Interviewer: The target is the bacterial holo-[acyl-carrier-protein] synthase, with this sequence: MEIFVGNDIIEVSRIANLIENVKFLHRVFSDAEIEYCEDKANKAQNYAARFAAKEAVFKALSSKLESNYSINWKDISIEKDDNGRPIIVLYNHSEIFDNYRFDVSLSHVSDYAVANVVMYSKN

The starting nanobody, numbered sequentially along its chain, is: QVQLVESGGGLVQAEGSLRLSCLVSGDISSYYLMGWYRQAPGKQREFVARINSEGGTSYADSVRGRFTISKDNSKKTLYLQMGSLQPEDTAVYYCRLIQGGSYWGQGTQVTVSS

Predicted complex (target, then binder):
């Protein structure tokens, strides 16, 4: 079993400012993520955690990415399972994602969000 | 402040059709997401359908293949075409508009009789 780790930490205030730009929002976040986060009182923290999770996914993938791969930010979608646990849903890049599983843990305090991602081979 | 007004609800027999409209007081071409939600008595509000600014659509599994979301920017209107209606589709239907926050309509009642 191959195991890869990515993490990222981000300032919530940076994301709070960036998400006021509709083009940034559309480019970075999936429609499912926007729908979820816009319903939350602490939406900036929720967006920041998801941004950090996407960064963490890119870092975990870095050893497997070829120079001609193009993975859009919004194709890495952080959503919830039936129990409310964060999960990674991957769009449009099935070959890479057919071979690996992703698991994620999110945390934040008032000023920062952090995400930890584990990518591992299915077999 | 944007205003959203739903219309087109009513009483319909099972297997019937309705088209809901959501008239928006302002331009809708730049809004990031627009959608329909519904709430049956005693239940939480649930997602039905959404359409993004690029025309991409998504549907709840319970309505996929029966309902169609669309918008007309010139008429400032979001639509939900509902076909093959069943009693479990009975609910108050709300439109939602997302642009830097969420705006909700007042809702329109849809009642499907058996």
């Amino acid at each position: 079993m191959e195991i890869f780790v990515g993490n990222d930490i981000i300032e919530v205030s940076r994301i709070a400012n960036l998400i006021e730009n509709v083009k940034f929002l559309h480019r970075v976040f999936s429609d499912a993520e926007i729908e979820y986060c816009e319903d939350k009182a602490n939406k900036a923290q929720n967006y920041a955690a998801r941004f950090a999770a996407k960064e963490a996914v890119f870092k975990a993938l870095s050893s497997k990415l070829e120079s001609n791969y193009s993975i859009n930010w919004k194709d890495i979608s952080i959503e919830k399972d039936d129990n409310g646990r964060p999960i990674i849903v991957l769009y449009n890049h099935s070959e890479i994602f057919d071979n690996y599983r992703f698991d994620v843990s999110l945390s934040h305090v008032s000023d920062y969000a952090v995400a930890n991602v584990v990518m591992y081979s299915k077999n | 402040q944007v205003q959203l007004v739903e219309s087109g609800g009513g009483l319909v027999q099972a297997e019937g059709s309705l088209r809901l409209s959501c008239l928006v007081s302002g331009d809708i071409s730049s809004y990031y997401l627009m959608g329909w939600y519904r709430q049956a008595p005693g239940k939480q509000r649930e997602f039905v359908a959404r359409i993004n600014s690029e025309g991409g659509t998504s549907y709840a599994d319970s309505v996929r293949g029966r309902f169609t979301i669309s918008k007309d920017n010139s008429k400032k209107t979001l639509y939900l075409q509902m076909g093959s209606l069943q009693p479990e589709d009975t609910a108050v239907y709300y439109c939602r508009l997302i642009q830097g926050g969420s705006y909700w309509g007042q809702g329109t009642q849809v009642t499907v009789s058996s």

Designer: Every structure and binding effect discussed here is a computed prediction, not a measurement.

Interviewer: The first candidate changes the binder's Ile98 to Lys, in CDR3. How does it fare?

Designer: It ranks lower, so the starting design remains the baseline. Neither version settles into a reliable position on the target, which leaves no contacts to explain the difference.

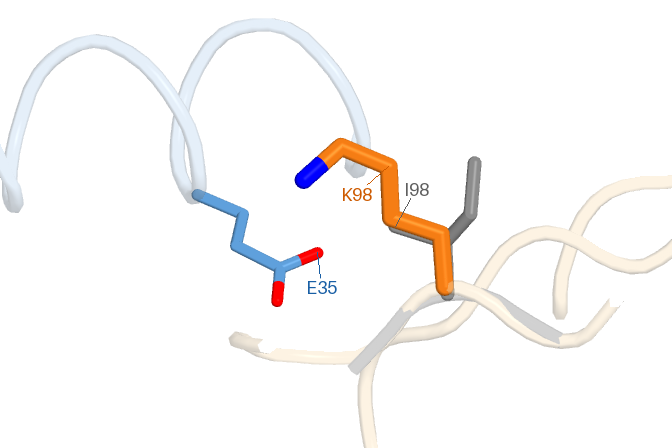
Ile98 to Lys near target Glu35, with the old binder laid onto the new pose; in the close-ups, old side chains are gray, new ones orange and target residues blue. Only one of the repeated predictions is pictured each time, with dashes for its possible hydrogen bonds; the text counts only contacts that most of the models share.

Interviewer: What about Gly56 to Ile, in CDR2?

Designer: Predicted binding is much stronger, and this becomes the baseline. The nanobody now takes up a defined position, yet Ile56 makes no consistent contact with the target. Replacing flexible glycine with a branched side chain may restrict the loop's shape, but the contacts can't confirm that.

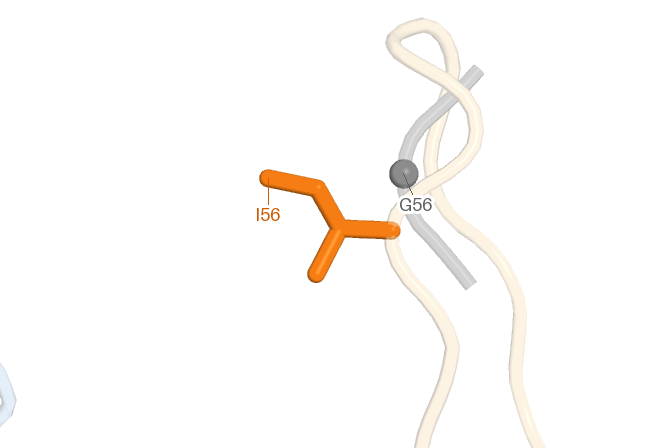
Gly56 to Ile, with no target residue close enough to be drawn.

Interviewer: And Tyr31 to Glu, in CDR1?

Designer: That ranks higher and is carried forward. The tyrosine lies against the target's Val22, Lys23 and His26, whereas the glutamate keeps only His26. Elsewhere, binder Ile98 gains contact with target Ile34, and binder Gln99 gains a backbone hydrogen bond to His26, although binder Arg96 loses its hydrogen bond to the backbone of target Glu35. Removing the bulky ring may let CDR3 sit better.

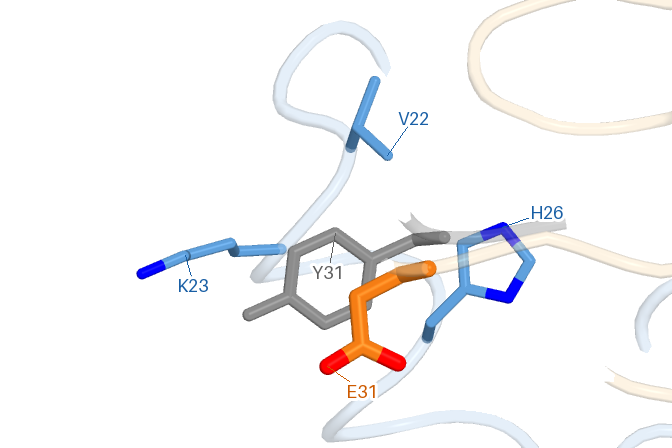
Tyr31 to Glu, with target Val22, Lys23 and His26.

Interviewer: Staying at that position, what does Glu31 to Asn do?

Designer: Predicted binding is essentially unchanged, and the baseline keeps Glu31. Asparagine rests against the target's His26 just as glutamate does. Since a neutral amide serves about as well, the negative charge seems dispensable in this setting.

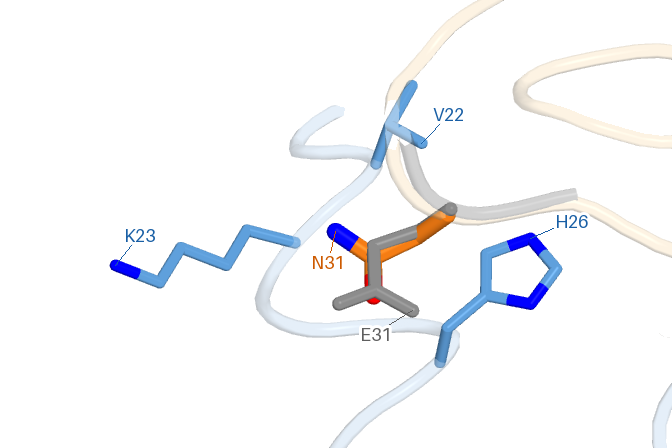
Glu31 to Asn, with target Val22, Lys23 and His26.

Interviewer: How does Ile98 to Gly compare?

Designer: It ranks far lower, so Ile98 stays. The isoleucine sits against the target's Ile34 and Glu38, and with glycine the nanobody has no dependable placement. Glycine removes the hydrophobic side chain and makes the backbone more flexible, and either could undermine CDR3's hold on that helix.

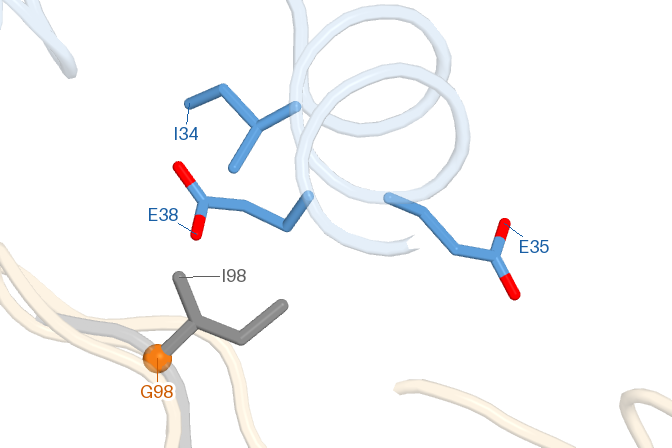
Ile98 to Gly, with the variant laid onto the earlier design's pose beside target Ile34, Glu35 and Glu38.

Interviewer: What happens with Arg50 to Lys, in CDR2?

Designer: Predicted binding is reduced, and the baseline stands. Both residues form a salt bridge with the target's Glu35, but arginine also lies against target Asp31 and Ala32. Its longer reach and broad, flat guanidinium group apparently supply a fit that positive charge alone doesn't.

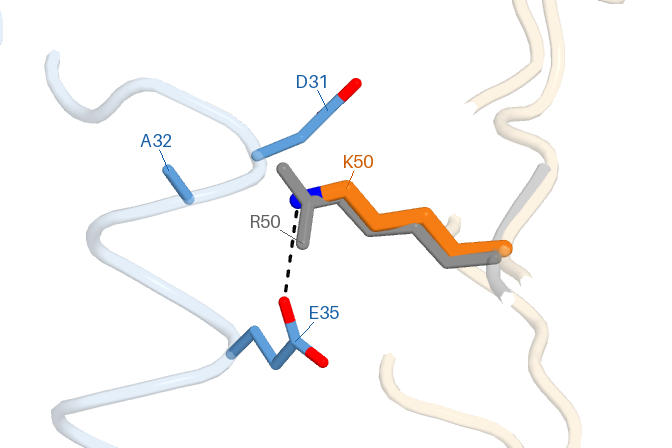
Arg50 to Lys, with target Asp31, Ala32 and Glu35.

Interviewer: And the binder's Glu31 to Ser?

Designer: Predicted binding is much weaker, so Glu31 remains. Serine doesn't maintain glutamate's contact with the target's His26, and the nanobody shifts. Binder Glu54 picks up a salt bridge with target Lys74, while binder Gln99 loses its backbone hydrogen bond to His26. Given the asparagine result, I infer that position 31 needs enough length to reach His26.

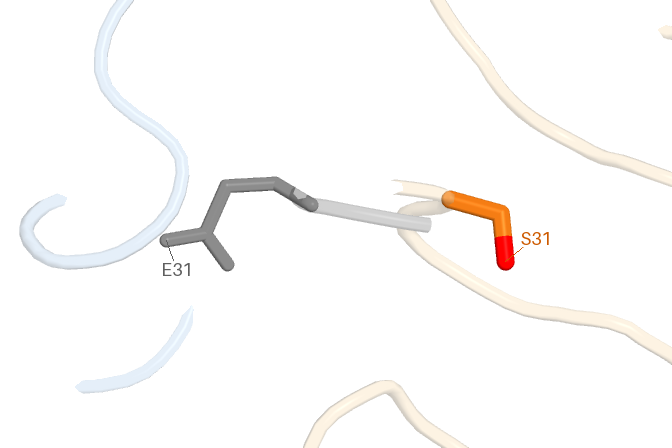
Glu31 to Ser, with the old binder laid onto the new pose and no target residue close enough to be drawn.

Interviewer: What comes of Ile98 to Trp?

Designer: The candidate ranks lower and is set aside. Tryptophan keeps isoleucine's contacts with the target's Ile34 and Glu38, reaches Leu25 and His26, and adds a hydrogen bond to Glu38. However, binder Arg96 loses its salt bridge with target Asp39, and the bond from Gln99 to His26 goes too. The large ring probably gains its contacts by displacing its CDR3 neighbours.

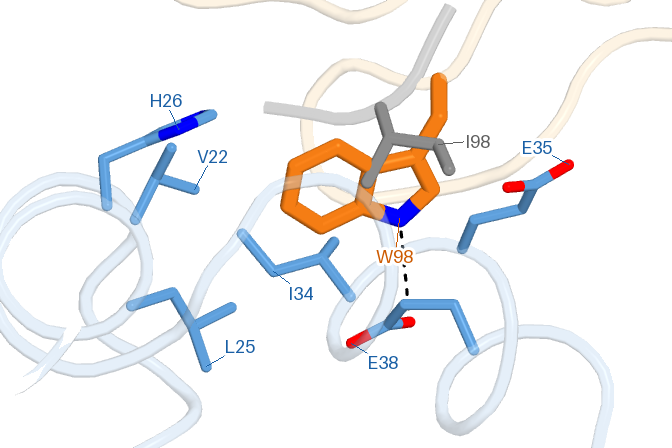
Ile98 to Trp, with target Val22, Leu25, His26, Ile34, Glu35 and Glu38.

Interviewer: This candidate combines Tyr32 to Arg with Leu33 to Tyr, both in CDR1. What is the result?

Designer: Predicted binding is sharply reduced, and neither change is kept. In the baseline, Tyr32 grazes the target's His26, and Leu33 lies against its Asp31 and Ile34. The variant has no reliable docking position. Crowding at 33 or the new charge at 32 could be responsible, but the pair can't be separated.

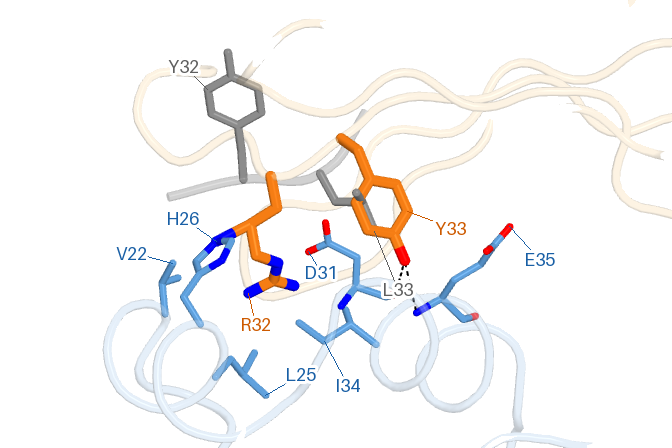
Tyr32 to Arg and Leu33 to Tyr, with target Val22, Leu25, His26, Asp31, Ile34 and Glu35.

Interviewer: What about Leu33 to Glu by itself?

Designer: That ranks far lower, leaving the baseline as it is. Leucine's contacts with the target's Asp31 and Ile34 give way to an uncertain placement. A carboxylate is probably a poor match for both, since it would repel the aspartate and shed water to lie against the isoleucine.

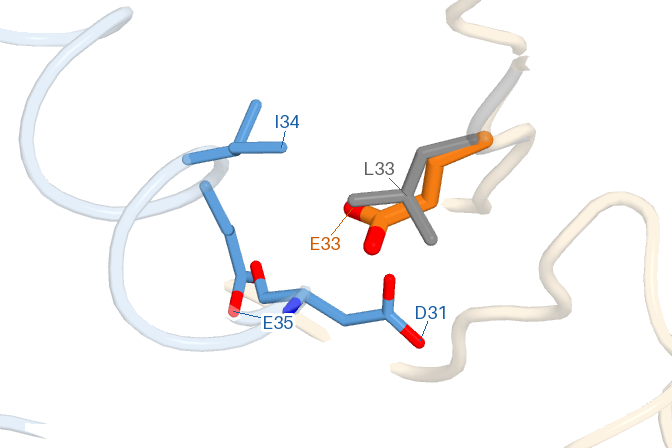
Leu33 to Glu, with the variant laid onto the earlier design's pose beside target Asp31, Ile34 and Glu35.

Interviewer: How does Asn52 to Asp fare, in CDR2?

Designer: Predicted binding is far weaker, so Asn52 stays. Asparagine rests on the target's Asp31 and hydrogen-bonds to it. Aspartate has nearly the same shape and still touches it, but replaces a hydrogen-bond donor with a like charge. That repulsion is the likely cause, and binder Gln99 also loses its bond to target His26.

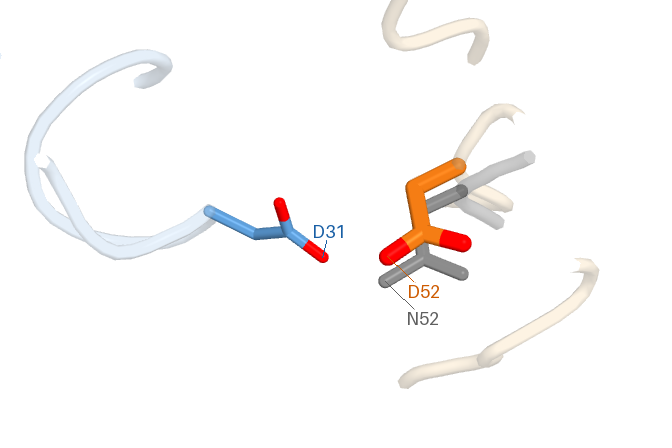
Asn52 to Asp, with target Asp31.

Interviewer: And Ser29 to Lys, in CDR1?

Designer: It ranks lower and isn't carried forward. Serine only brushes the target's Val22, while lysine makes fuller contact with it. The backbone hydrogen bond from binder Gln99 to target His26 disappears, though, which suggests that accommodating the longer side chain costs more elsewhere than it gains locally.

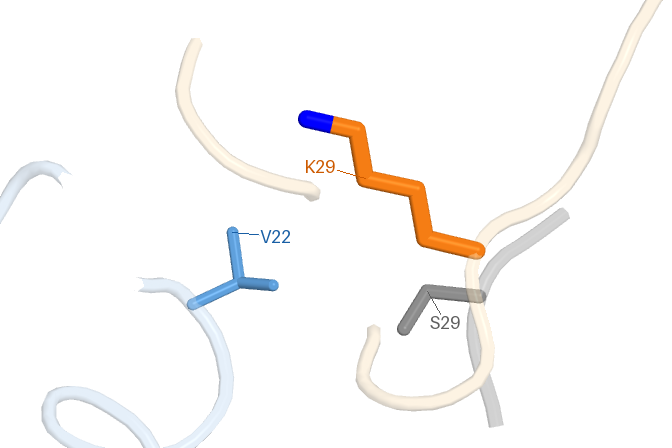
Ser29 to Lys, with target Val22.

Interviewer: What does Tyr32 to Asp do?

Designer: Predicted binding is greatly reduced, so the tyrosine stays. With aspartate, no trustworthy arrangement of the complex emerges. Tyrosine's light touch on the target's His26 hardly explains so large an effect. The ring may support the binder's own loops, or the added charge may be unwelcome.

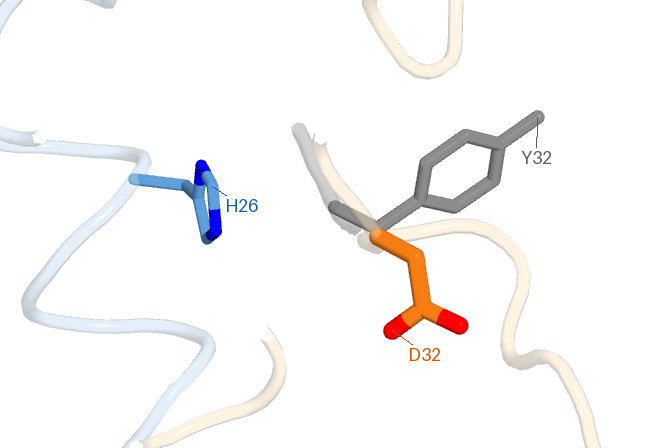
Tyr32 to Asp, with target His26.

Interviewer: Now take Glu31 to Ala together with Arg96 to Gln, in CDR3.

Designer: The pair ranks far lower, and the baseline holds. Binder Glu31 normally touches the target's His26, and Arg96 forms a salt bridge with its Asp39, but this variant has no settled position. Alanine may be too short, as serine seems to be, and glutamine lacks the charge for a salt bridge. Either change could account for the drop.

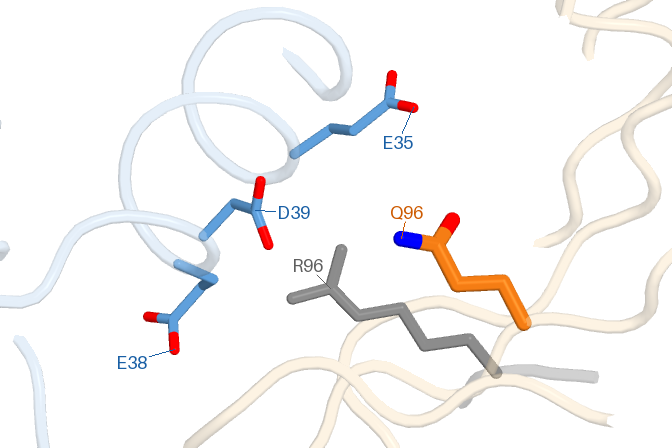
Arg96 to Gln, with target Glu35, Glu38 and Asp39.

Interviewer: And Ser29 to Pro with Arg96 to His?

Designer: Predicted binding is much weaker, and both are discarded. Serine's slight contact with the target's Val22 and arginine's salt bridge with Asp39 give way to an unresolved placement. Histidine is shorter than arginine and mostly neutral, while proline could distort CDR1. Arg96 looks valuable, but neither paired candidate isolates its contribution.

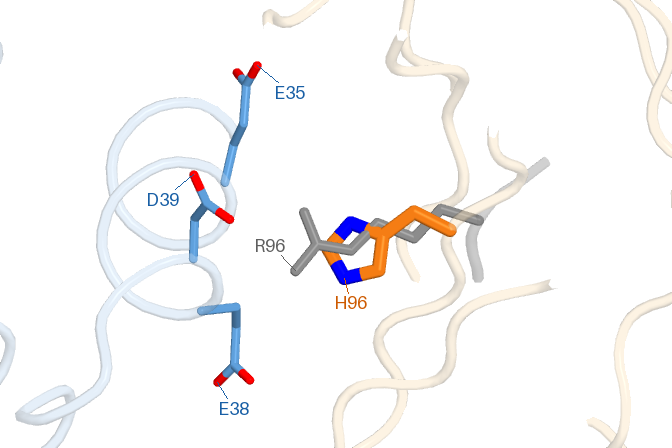
Arg96 to His, with target Glu35, Glu38 and Asp39.

Interviewer: What happens with Ser53 to Tyr, in CDR2?

Designer: Predicted binding is improved, making this the baseline. Serine has no lasting contact with the target, whereas tyrosine just reaches its His26 and Lys74. The ring may cover a little more surface at the edge of the interface, though such light contacts are only a tentative explanation.

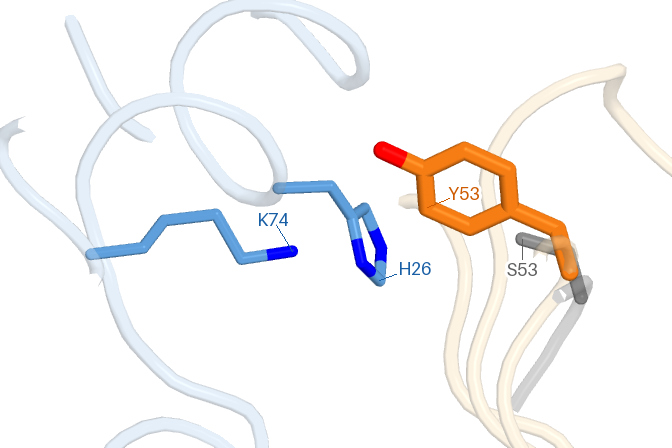
Ser53 to Tyr, with target His26 and Lys74.

Interviewer: How about Arg50 to Tyr with Ser102 to Asn, in CDR3?

Designer: That candidate ranks lower, so neither change is adopted. Tyrosine lies against the target's Asp31, Ala32 and Glu35 and hydrogen-bonds to the Ala32 backbone, but it can't reproduce arginine's salt bridge with Glu35. Binder position 102 skims target Glu38 with either residue. The missing salt bridge is a plausible cause, though the changes aren't separated.

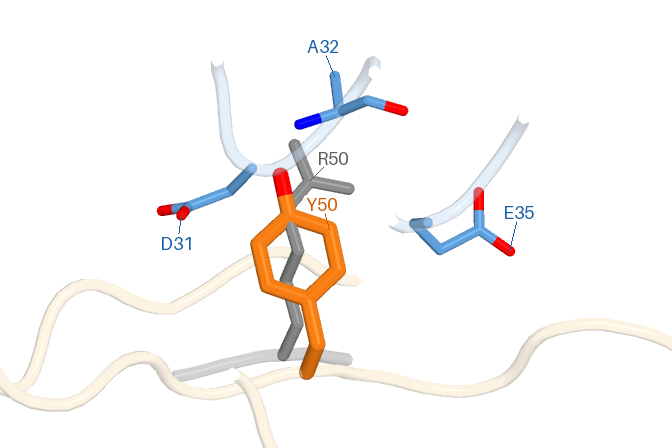
Arg50 to Tyr, with target Asp31, Ala32 and Glu35.

Interviewer: And Leu33 to Ile with Gly100 to Thr, in CDR3?

Designer: Predicted binding is stronger, and both changes enter the baseline. Isoleucine keeps leucine's contacts with the target's Asp31 and Ile34 and adds His26. Where glycine only grazes target Val22, threonine rests against Val22 and Glu20. Binder Ser29 also settles onto Val22. These compact, branched side chains seem to fill space without crowding, but neither can take the credit alone.

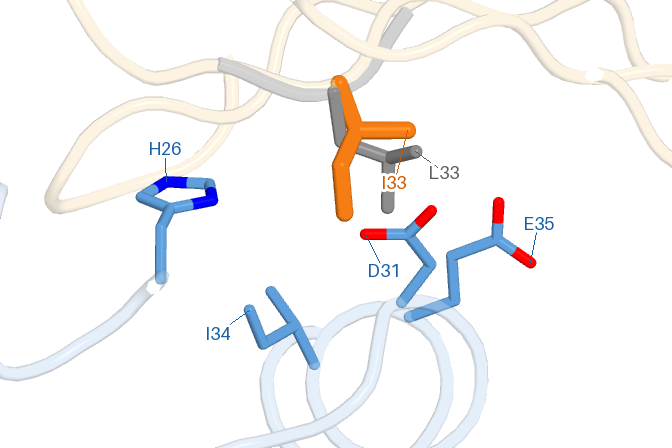
Leu33 to Ile, with target His26, Asp31, Ile34 and Glu35.

Interviewer: Which design comes out best overall?

Designer: That last one, which carries Tyr31 to Glu, Leu33 to Ile, Ser53 to Tyr, Gly56 to Ile and Gly100 to Thr. It ranks far higher than the start, and its interface is predicted with confidence. Its sequence is: QVQLVESGGGLVQAEGSLRLSCLVSGDISSEYIMGWYRQAPGKQREFVARINYEGITSYADSVRGRFTISKDNSKKTLYLQMGSLQPEDTAVYYCRLIQTGSYWGQGTQVTVSS

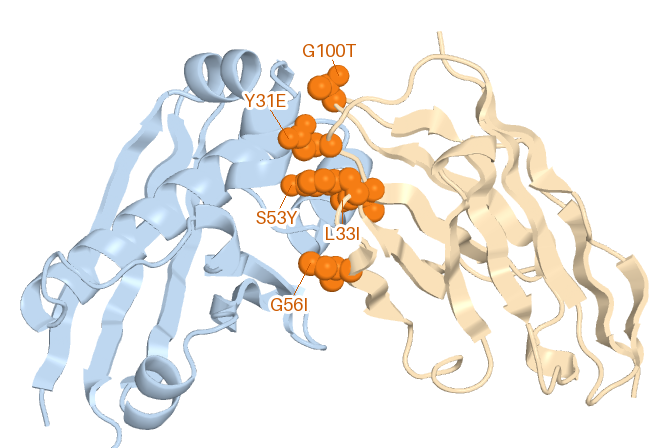
The whole final complex, with the target pale blue, the binder pale orange and the side chains that differ from the start as orange spheres.

Interviewer: So what does this target want from a binder?

Designer: The predictions favor positive charges and hydrogen-bond donors facing its acidic residues. Binder Arg50 pairs with target Glu35, which framework Phe47 also touches. Binder Arg96 pairs with Asp39, and Asn52 hydrogen-bonds to Asp31.

Around the target's Ile34, they favor medium-sized aliphatic side chains, with isoleucine at binder positions 33 and 98. Target His26 is another focus, receiving a backbone hydrogen bond from binder Gln99 and contact from a mid-length polar residue at 31. In the final model, that Glu31 also touches target Lys23 and forms a salt bridge with Arg27. Small residues, binder Ser29 and Thr100, cover target Val22. Binder Tyr32, Tyr53 and Ile56 are favored too, although direct contacts explain little of their value.

The predictions argue against acidic residues at binder positions 32, 33 and 52, and against shrinking 31 to serine or 98 to glycine. They also disfavor larger residues such as Trp98 or Lys29, whose extra contacts come with the loss of hydrogen bonds or salt bridges elsewhere.